An arginine projecting from a loop marks the binding site on this HEPN domain-containing protein from a Saprospiraceae bacterium, offering both a positive charge and a long side chain to pack against.

Target sequence: MVNQNVQQLLAEGSDLVHFAEQELTRANEDVVTFLACNNIKRAINNYLSAYIESNGLNTPHNPTPDNLLRMCQSLDKKFANLDFHALSCSHEKGANNFCLEVEHVQECLDLAYMTRNLVIDKIKI

Starting minibinder: SEAAAVDSLIRQYASLNRRVRRDKDGGEKDRLAEEIQQLIEQLKKRPSQHASDLRELAEFLLAAVRQ

This is the structural model for those sequences.
């Protein structure tokens, strides 16, 4: 049986994915890609943190998708199959926030699905 | 509901962002800054993380308009 914190992280991650999915259903001109991307990154953080905590470890002080992924890879090589390059198309505040296309956010969302599925498979709930 | 209120504010942000991009000469600069400030004040009243994220965007947009 997974502990309550692991279950909470997974549930919150799925809620974050749901909000990103809802944002992407808007007309393209109304999509605020920064919001969707932030929710997706937080969801990935939650899923990877759930895996780390299910192994009895603490997450880093300032968790990011990259540092959490490195920890997960050190525990199980299957996490090397996740490619976070889509997340590196970062939403820098300012001039760069205009470049994020809905298509790129969809790639990030697909990555969140892949991450969730791998974590759930490895935690066995 | 919080979700409906935040949805309305997202639409307001999207409209303001488009108007700022279209205002190449800065002719509506003061009006847009005032409207963005009003949006920021509405966002401060909302407890959700989405409202907090959107407020950060609106504050950045306001700073860009004022430059």
């Amino acid at each position: 049986m997974v502990n309550q914190n692991v279950q909470q992280l997974l549930a919150e991650g799925s809620d974050l994915v749901h909000f990103a999915e809802q944002e992407l259903t808007r007309a393209n001109e109304d999509v605020v890609t920064f919001l969707a991307c932030n929710n997706i990154k937080r969801a990935i953080n939650n899923y990877l943190s759930a895996y780390i905590e299910s192994n009895g470890l603490n997450t880093p002080h300032n968790p990011t998708p990259d540092n959490l992924l490195r920890m997960c890879q050190s525990l199980d090589k299957k996490f090397a199959n996740l490619d976070f390059h889509a997340l590196s198309c970062s939403h820098e505040k300012g001039a760069n926030n205009f470049c994020l296309e809905v298509e790129h956010v969809q790639e990030c969302l697909d990555l969140a699905y892949m991450t969730r599925n791998l974590v759930i498979d490895k935690i066995k709930i | 509901s919080e979700a409906a209120a935040v949805d309305s504010l997202i639409r307001q942000y999207a409209s303001l962002n488009r108007r700022v991009r279209r205002d190449k000469d800065g002719g509506e600069k003061d009006r847009l800054a005032e409207e963005i400030q009003q949006l920021i004040e509405q966002l401060k009243k909302r407890p959700s993380q989405h409202a907090s994220d959107l407020r950060e965007l609106a504050e950045f947009l306001l700073a860009a308009v004022r430059q």

That arginine, target R26, initially formed a salt bridge with D7 on helix 1 of the 67-residue binder, while binder helix 3 lay across target F19, F34 and L35. Each design was made from, and compared with, the best so far, called the parent sequence. However reasonable they seem, all structures and binding effects here were computed, not measured.

## Design 1

Combining A14→F, L57→F and F60→Q was predicted to be severely damaging. In the parent, binder A14 lay against target D30, L57 against F34, and F60 against K93 and G94. A phenyl ring may have been too large for position 14, but no reliable complex emerged to show this.

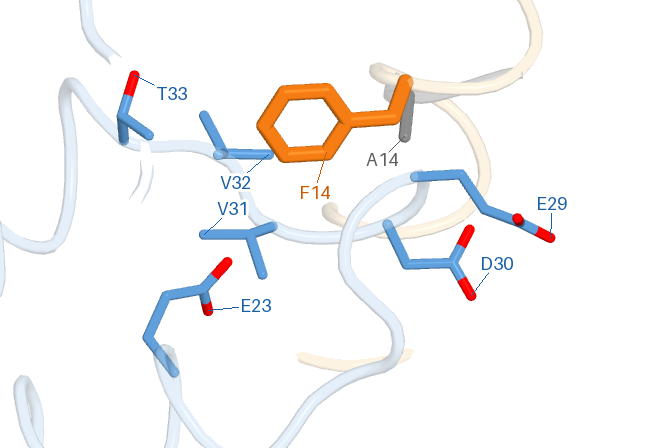
A14→F overlaid on the parent pose, with the old side chain gray, the new one orange, and target residues including D30 and V32 blue. Dashes in these pictures mark polar contacts in a single prediction; the text counts only contacts that most of the models share.

## Design 2

I10→D, A14→V and F60→L gave a poorer predicted binder. Binder I10 had packed against target R26 and L35, a role for which short, charged aspartate seems ill suited. The binder's placement was uncertain, so its new contacts could not be read.

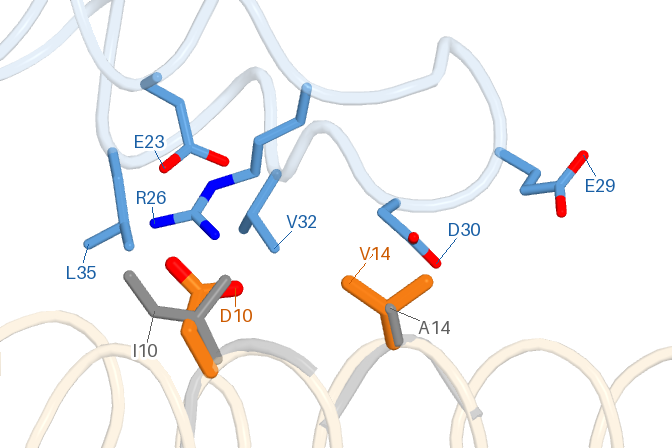
I10→D and A14→V overlaid on the parent pose near target R26, D30 and L35.

## Design 3

With I10→K and E56→Q, predicted binding was much poorer, and no dependable pose was found. Lysine would bring a positive charge near target R26, while glutamine would give up the salt bridge from binder E56 to target K93. Either could have contributed.

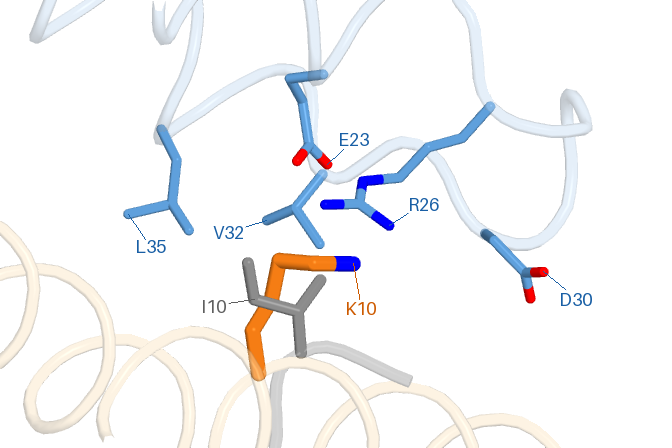
I10→K beside target R26, V32 and L35.

## Design 4

Together, D7→E, H50→Q and L57→E were predicted to be highly advantageous. The longer binder E7 kept the salt bridge to target R26. Binder Q50 still touched target F19, exchanging a hydrogen bond to N39 for packing against L35. Binder E57 retained contact with target F34 and added a hydrogen bond to H91, suggesting that this spot suits a carbon stem with a polar tip. Elsewhere, binder R11 gained a salt bridge to target E23. No substitution was isolated, and all three were carried forward.

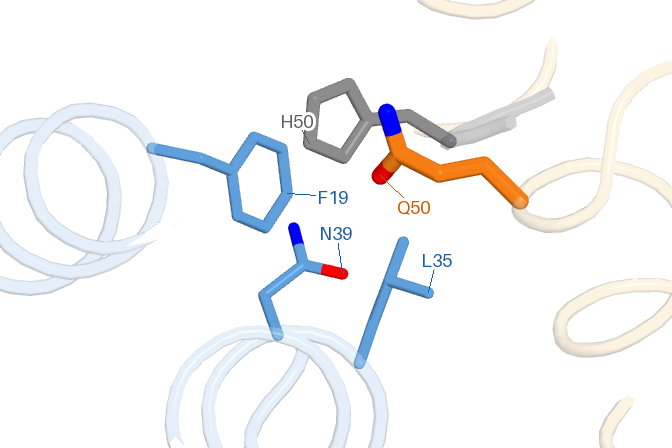
H50→Q with target F19, L35 and N39.

## Design 5

R21→K with L54→Y made a far poorer predicted binder. Binder R21 had only grazed target E29, and L54 had brushed target V32 and F34. Such light contacts do not explain the loss; tyrosine may have crowded the interface, but the modelled complex was too uncertain to tell.

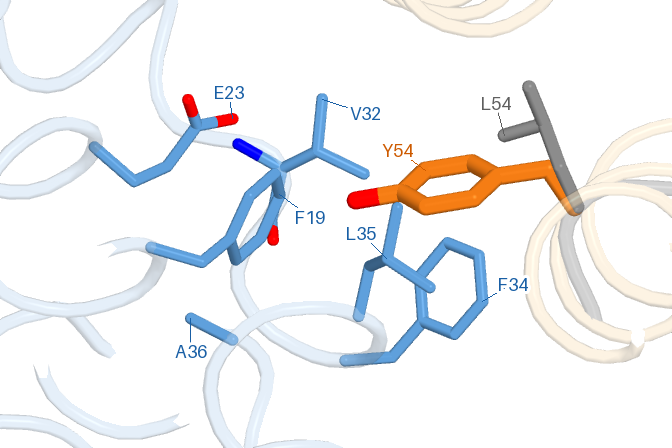
L54→Y overlaid on the parent pose near target V32, F34 and L35.

## Design 6

The pair V20→A and R22→K was predicted to be advantageous. Binder V20 had made no lasting contact, whereas A20 packed against F98 in a target loop. Binder R21 and L61 also gathered against F98, and N17 hydrogen-bonded to its backbone. Meanwhile, binder position 22 lost its salt bridge to target E29. The smaller alanine plausibly made room for the ring, although it was not tested alone. Both substitutions entered the parent sequence.

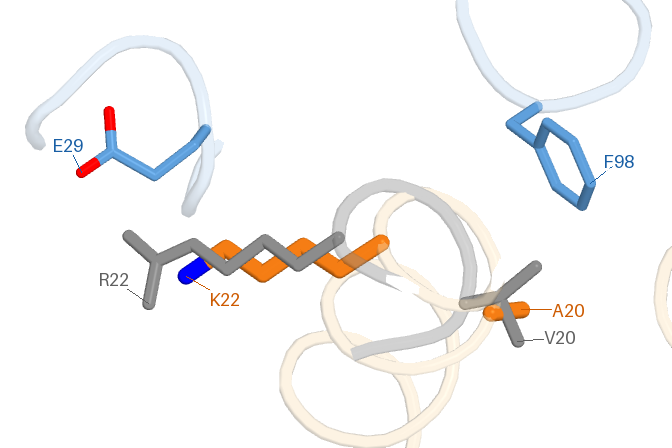
R22→K and V20→A with target E29 and F98.

## Design 7

R11→Y and E57→F were predicted to be very damaging. Binder R11 had linked target E23, R26 and the backbone of D30, but tyrosine found no stable partner. In a different pose, binder F57 lay against target F34 and L100, without the hydrogen bond to H91. Aromatic bulk apparently could not replace these polar links.

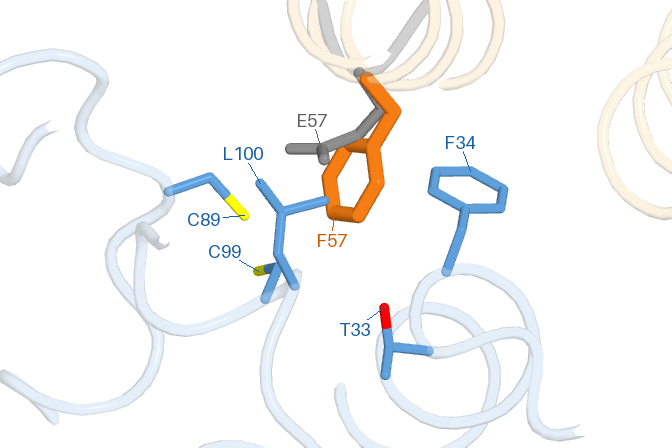
E57→F near target F34 and L100, with the parent binder overlaid on the new pose.

## Design 8

A much poorer predicted binder came from I10→M and A14→F. Binder I10 had rested on target F19 and L35, with A14 near D30 and V32. Now binder F14 met another surface, target L57, M71, S74 and L75, and M10 merely brushed S74. The relocation suggests that the original site lacked room for the ring.

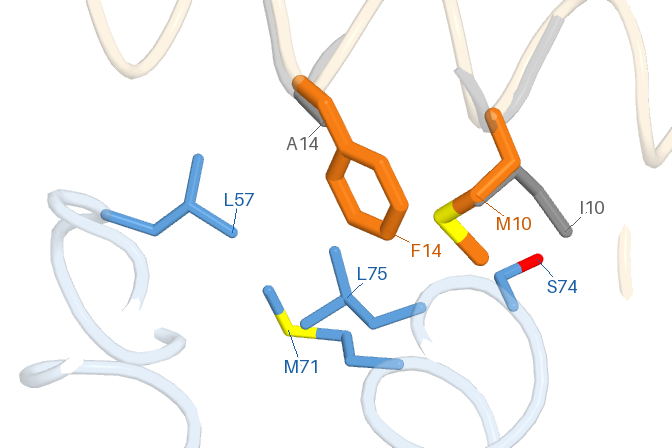
A14→F and I10→M near target L57, M71, S74 and L75, with the parent binder overlaid on the new pose.

## Design 9

Introducing R18→H and E57→L was predicted to be strongly damaging. Binder R18 had formed a salt bridge with target D30, which the shorter, mostly neutral histidine did not keep. Binder L57 preserved packing against target F34 but could not hydrogen-bond to H91. Binder N17, A20 and R21 also lost their contacts with target F98.

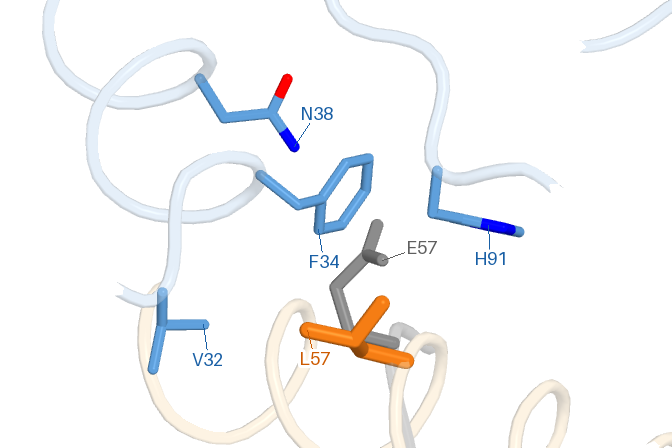
E57→L beside target F34 and H91.

## Design 10

The design carrying R18→Y and A20→V was a far poorer predicted binder. Binder Y18 still touched target E29 but lacked the charge to pair with D30. The pose shifted, and the restored valine made no lasting contact with target F98, consistent with a need for a small residue at binder position 20.

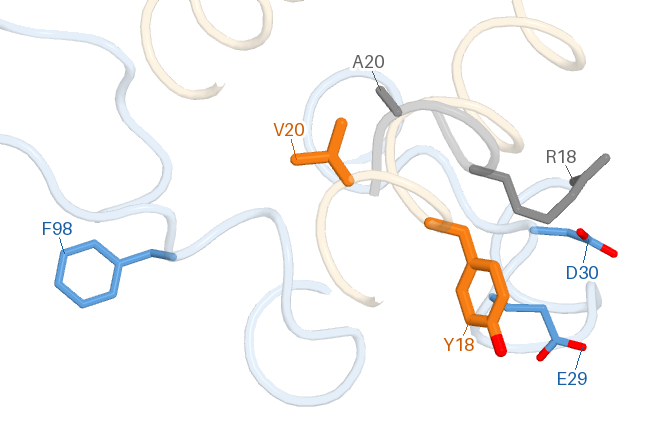
R18→Y and A20→V with target E29, D30 and F98.

## Design 11

A20→V, Q49→S and E57→A were predicted to be highly damaging. Valine again failed to engage target F98, serine scarcely reached target R42 where glutamine had packed, and alanine kept contact with target F34 but lost the bond to H91. New packing between binder F60 and target F98 apparently did not compensate.

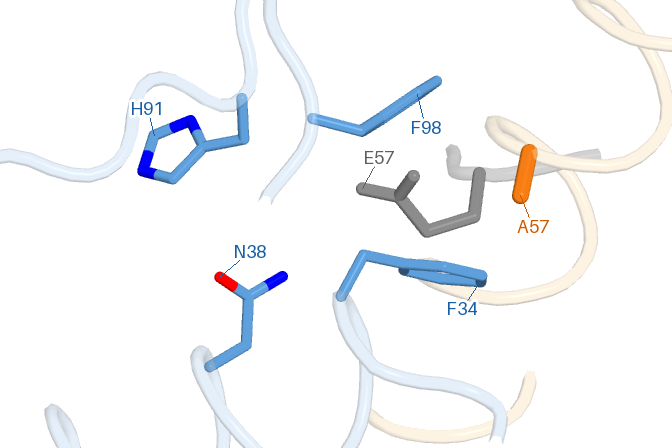
E57→A among target F34, N38, H91 and F98.

## Design 12

Predicted binding was much poorer after I10→V and Q49→G. Binder V10 kept target L35 but traded F19 for V32. Binder G49 offered target R42 a backbone hydrogen bond in place of side-chain packing. Binder N17 and A20 also lost contacts with target F98, suggesting that trimming side chains can unsettle distant parts of an interface.

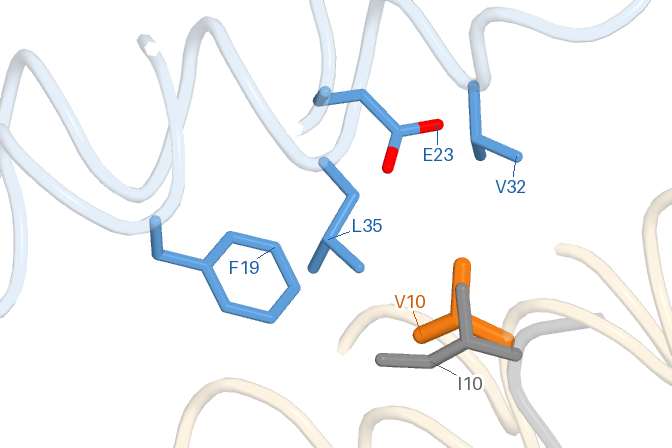
I10→V with target F19, V32 and L35.

## Design 13

E7→F, R11→N and R18→K produced a far poorer predicted binder. Binder K18 preserved the salt bridge to target D30, but those from position 7 to target R26 and position 11 to target E23 disappeared. Binder F7 only skimmed R26, and a hydrogen bond to it from N11 was probably a weak replacement for the charge pairs.

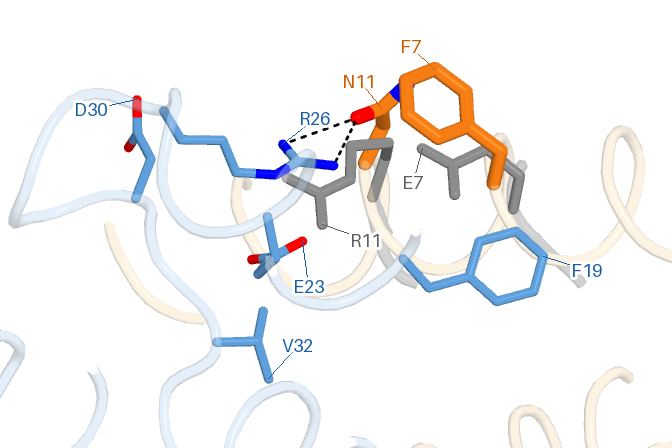
R11→N and E7→F near target E23, R26 and D30.

## Design 14

The set R11→P, A14→V and Q50→V was predicted to be severely damaging. No trustworthy pose resulted. Proline would remove the arginine's contacts and might distort binder helix 1, while valine could not make the hydrogen bond that binder Q50 formed with target N39 in this parent.

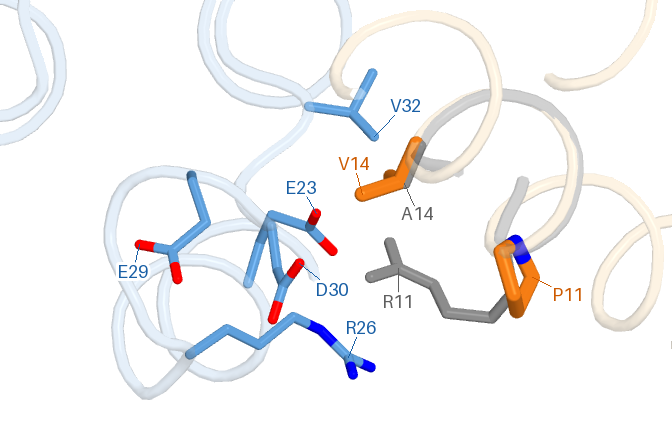
R11→P and A14→V overlaid on the parent pose near target E23, R26 and D30.

## Design 15

E7→D, Q50→H and E57→L, which restored three starting residues, gave a poorer predicted binder. Binder H50 engaged target F19, L35 and N39, but the shorter D7 hardly reached target R26, and L57 lost the bond to target H91. Contacts with target F98 fell away too, so binder A20 alone did not secure that loop.

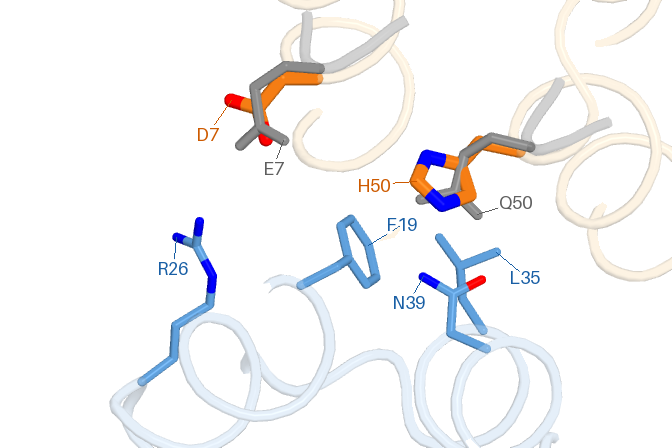
Q50→H and E7→D with target F19, R26, L35 and N39.

## Design 16

Y13→W, D53→E and E57→L were predicted to be very damaging. In the parent, binder Y13 touched target V32, D53 paired with R42, and E57 bonded to H91. Larger residues at positions 13 and 53 may have fitted badly despite their similar chemistry, though the binder could not be placed reliably.

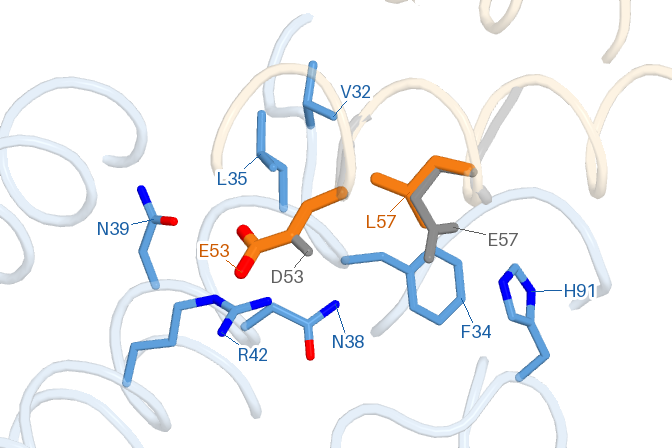
E57→L and D53→E overlaid on the parent pose near target F34, R42 and H91.

## Design 17

Pairing Y13→M with F60→Q yielded a much poorer predicted binder. The binder's rings had rested against target V32 and H91, respectively. Flexible replacements may have supported this packing less well, but the new arrangement remained unresolved.

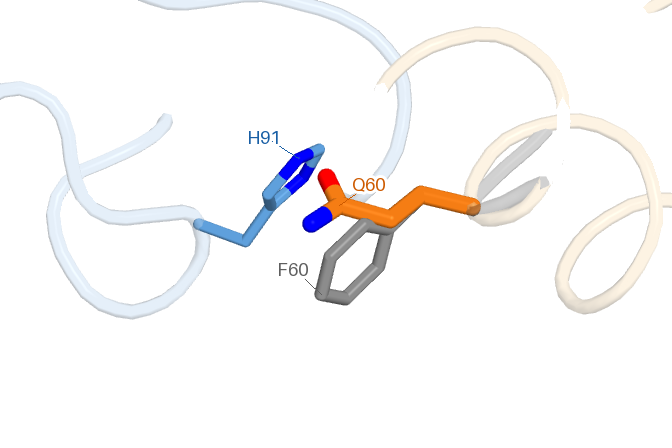
F60→Q overlaid on the parent pose beside target H91.

## Design 18

Q49→S and F60→S were predicted to be damaging. Binder S49 only grazed target R42, and S60 lost the ring's contact with target H91, presumably because serine is too short. Binder N17, A20 and L61 also lost contacts with target F98.

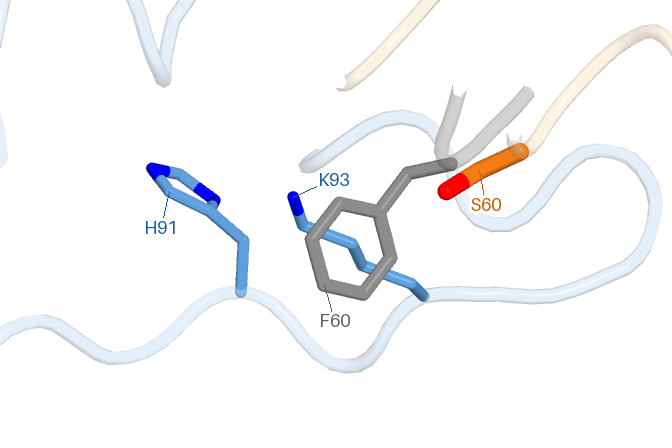
F60→S near target H91 and K93.

## What the predictions favor

Design 6 was the best overall and a far better predicted binder than the start, with a confidently modelled interface. It carried D7→E, V20→A, R22→K, H50→Q and L57→E.

Final sequence: SEAAAVESLIRQYASLNRRARKDKDGGEKDRLAEEIQQLIEQLKKRPSQQASDLREEAEFLLAAVRQ

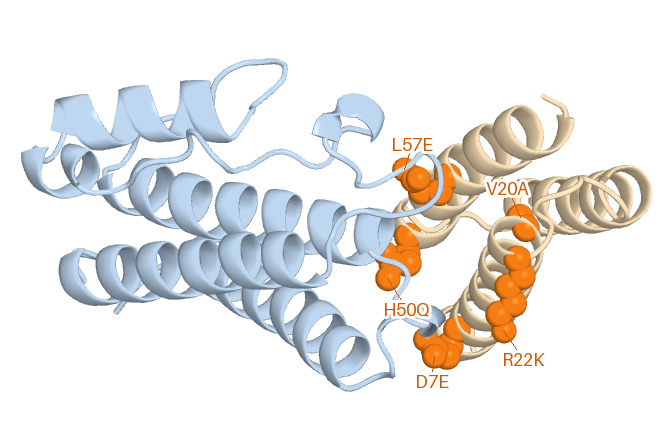
The final complex, with the target pale blue, the binder pale orange, and side chains that differ from the start as orange spheres.

Because substitutions always came in groups, preferences at single positions are inferences. On binder helix 1, the predictions favor long, complementary charges: E7 for target R26, R11 for target E23, and R18 for target D30. They also favor I10 against target F19 and L35, Y13 against target V32, and small residues at 14 and 20. Alanine at 20 appears to let binder N17, R21 and L61 close around target F98.

On binder helix 3, they favor Q49 and D53 beside target R42, Q50 at target L35 and N39, and an aromatic F60 against target H91. Position 57 seems best served by glutamate, which both packs against target F34 and hydrogen-bonds to H91.

The predictions disfavor charge at binder position 10, added bulk at 14, 20 or 54, a purely hydrophobic residue at 57, shortened side chains at 49 and 60, and loss of the salt bridges at 7, 11 and 18.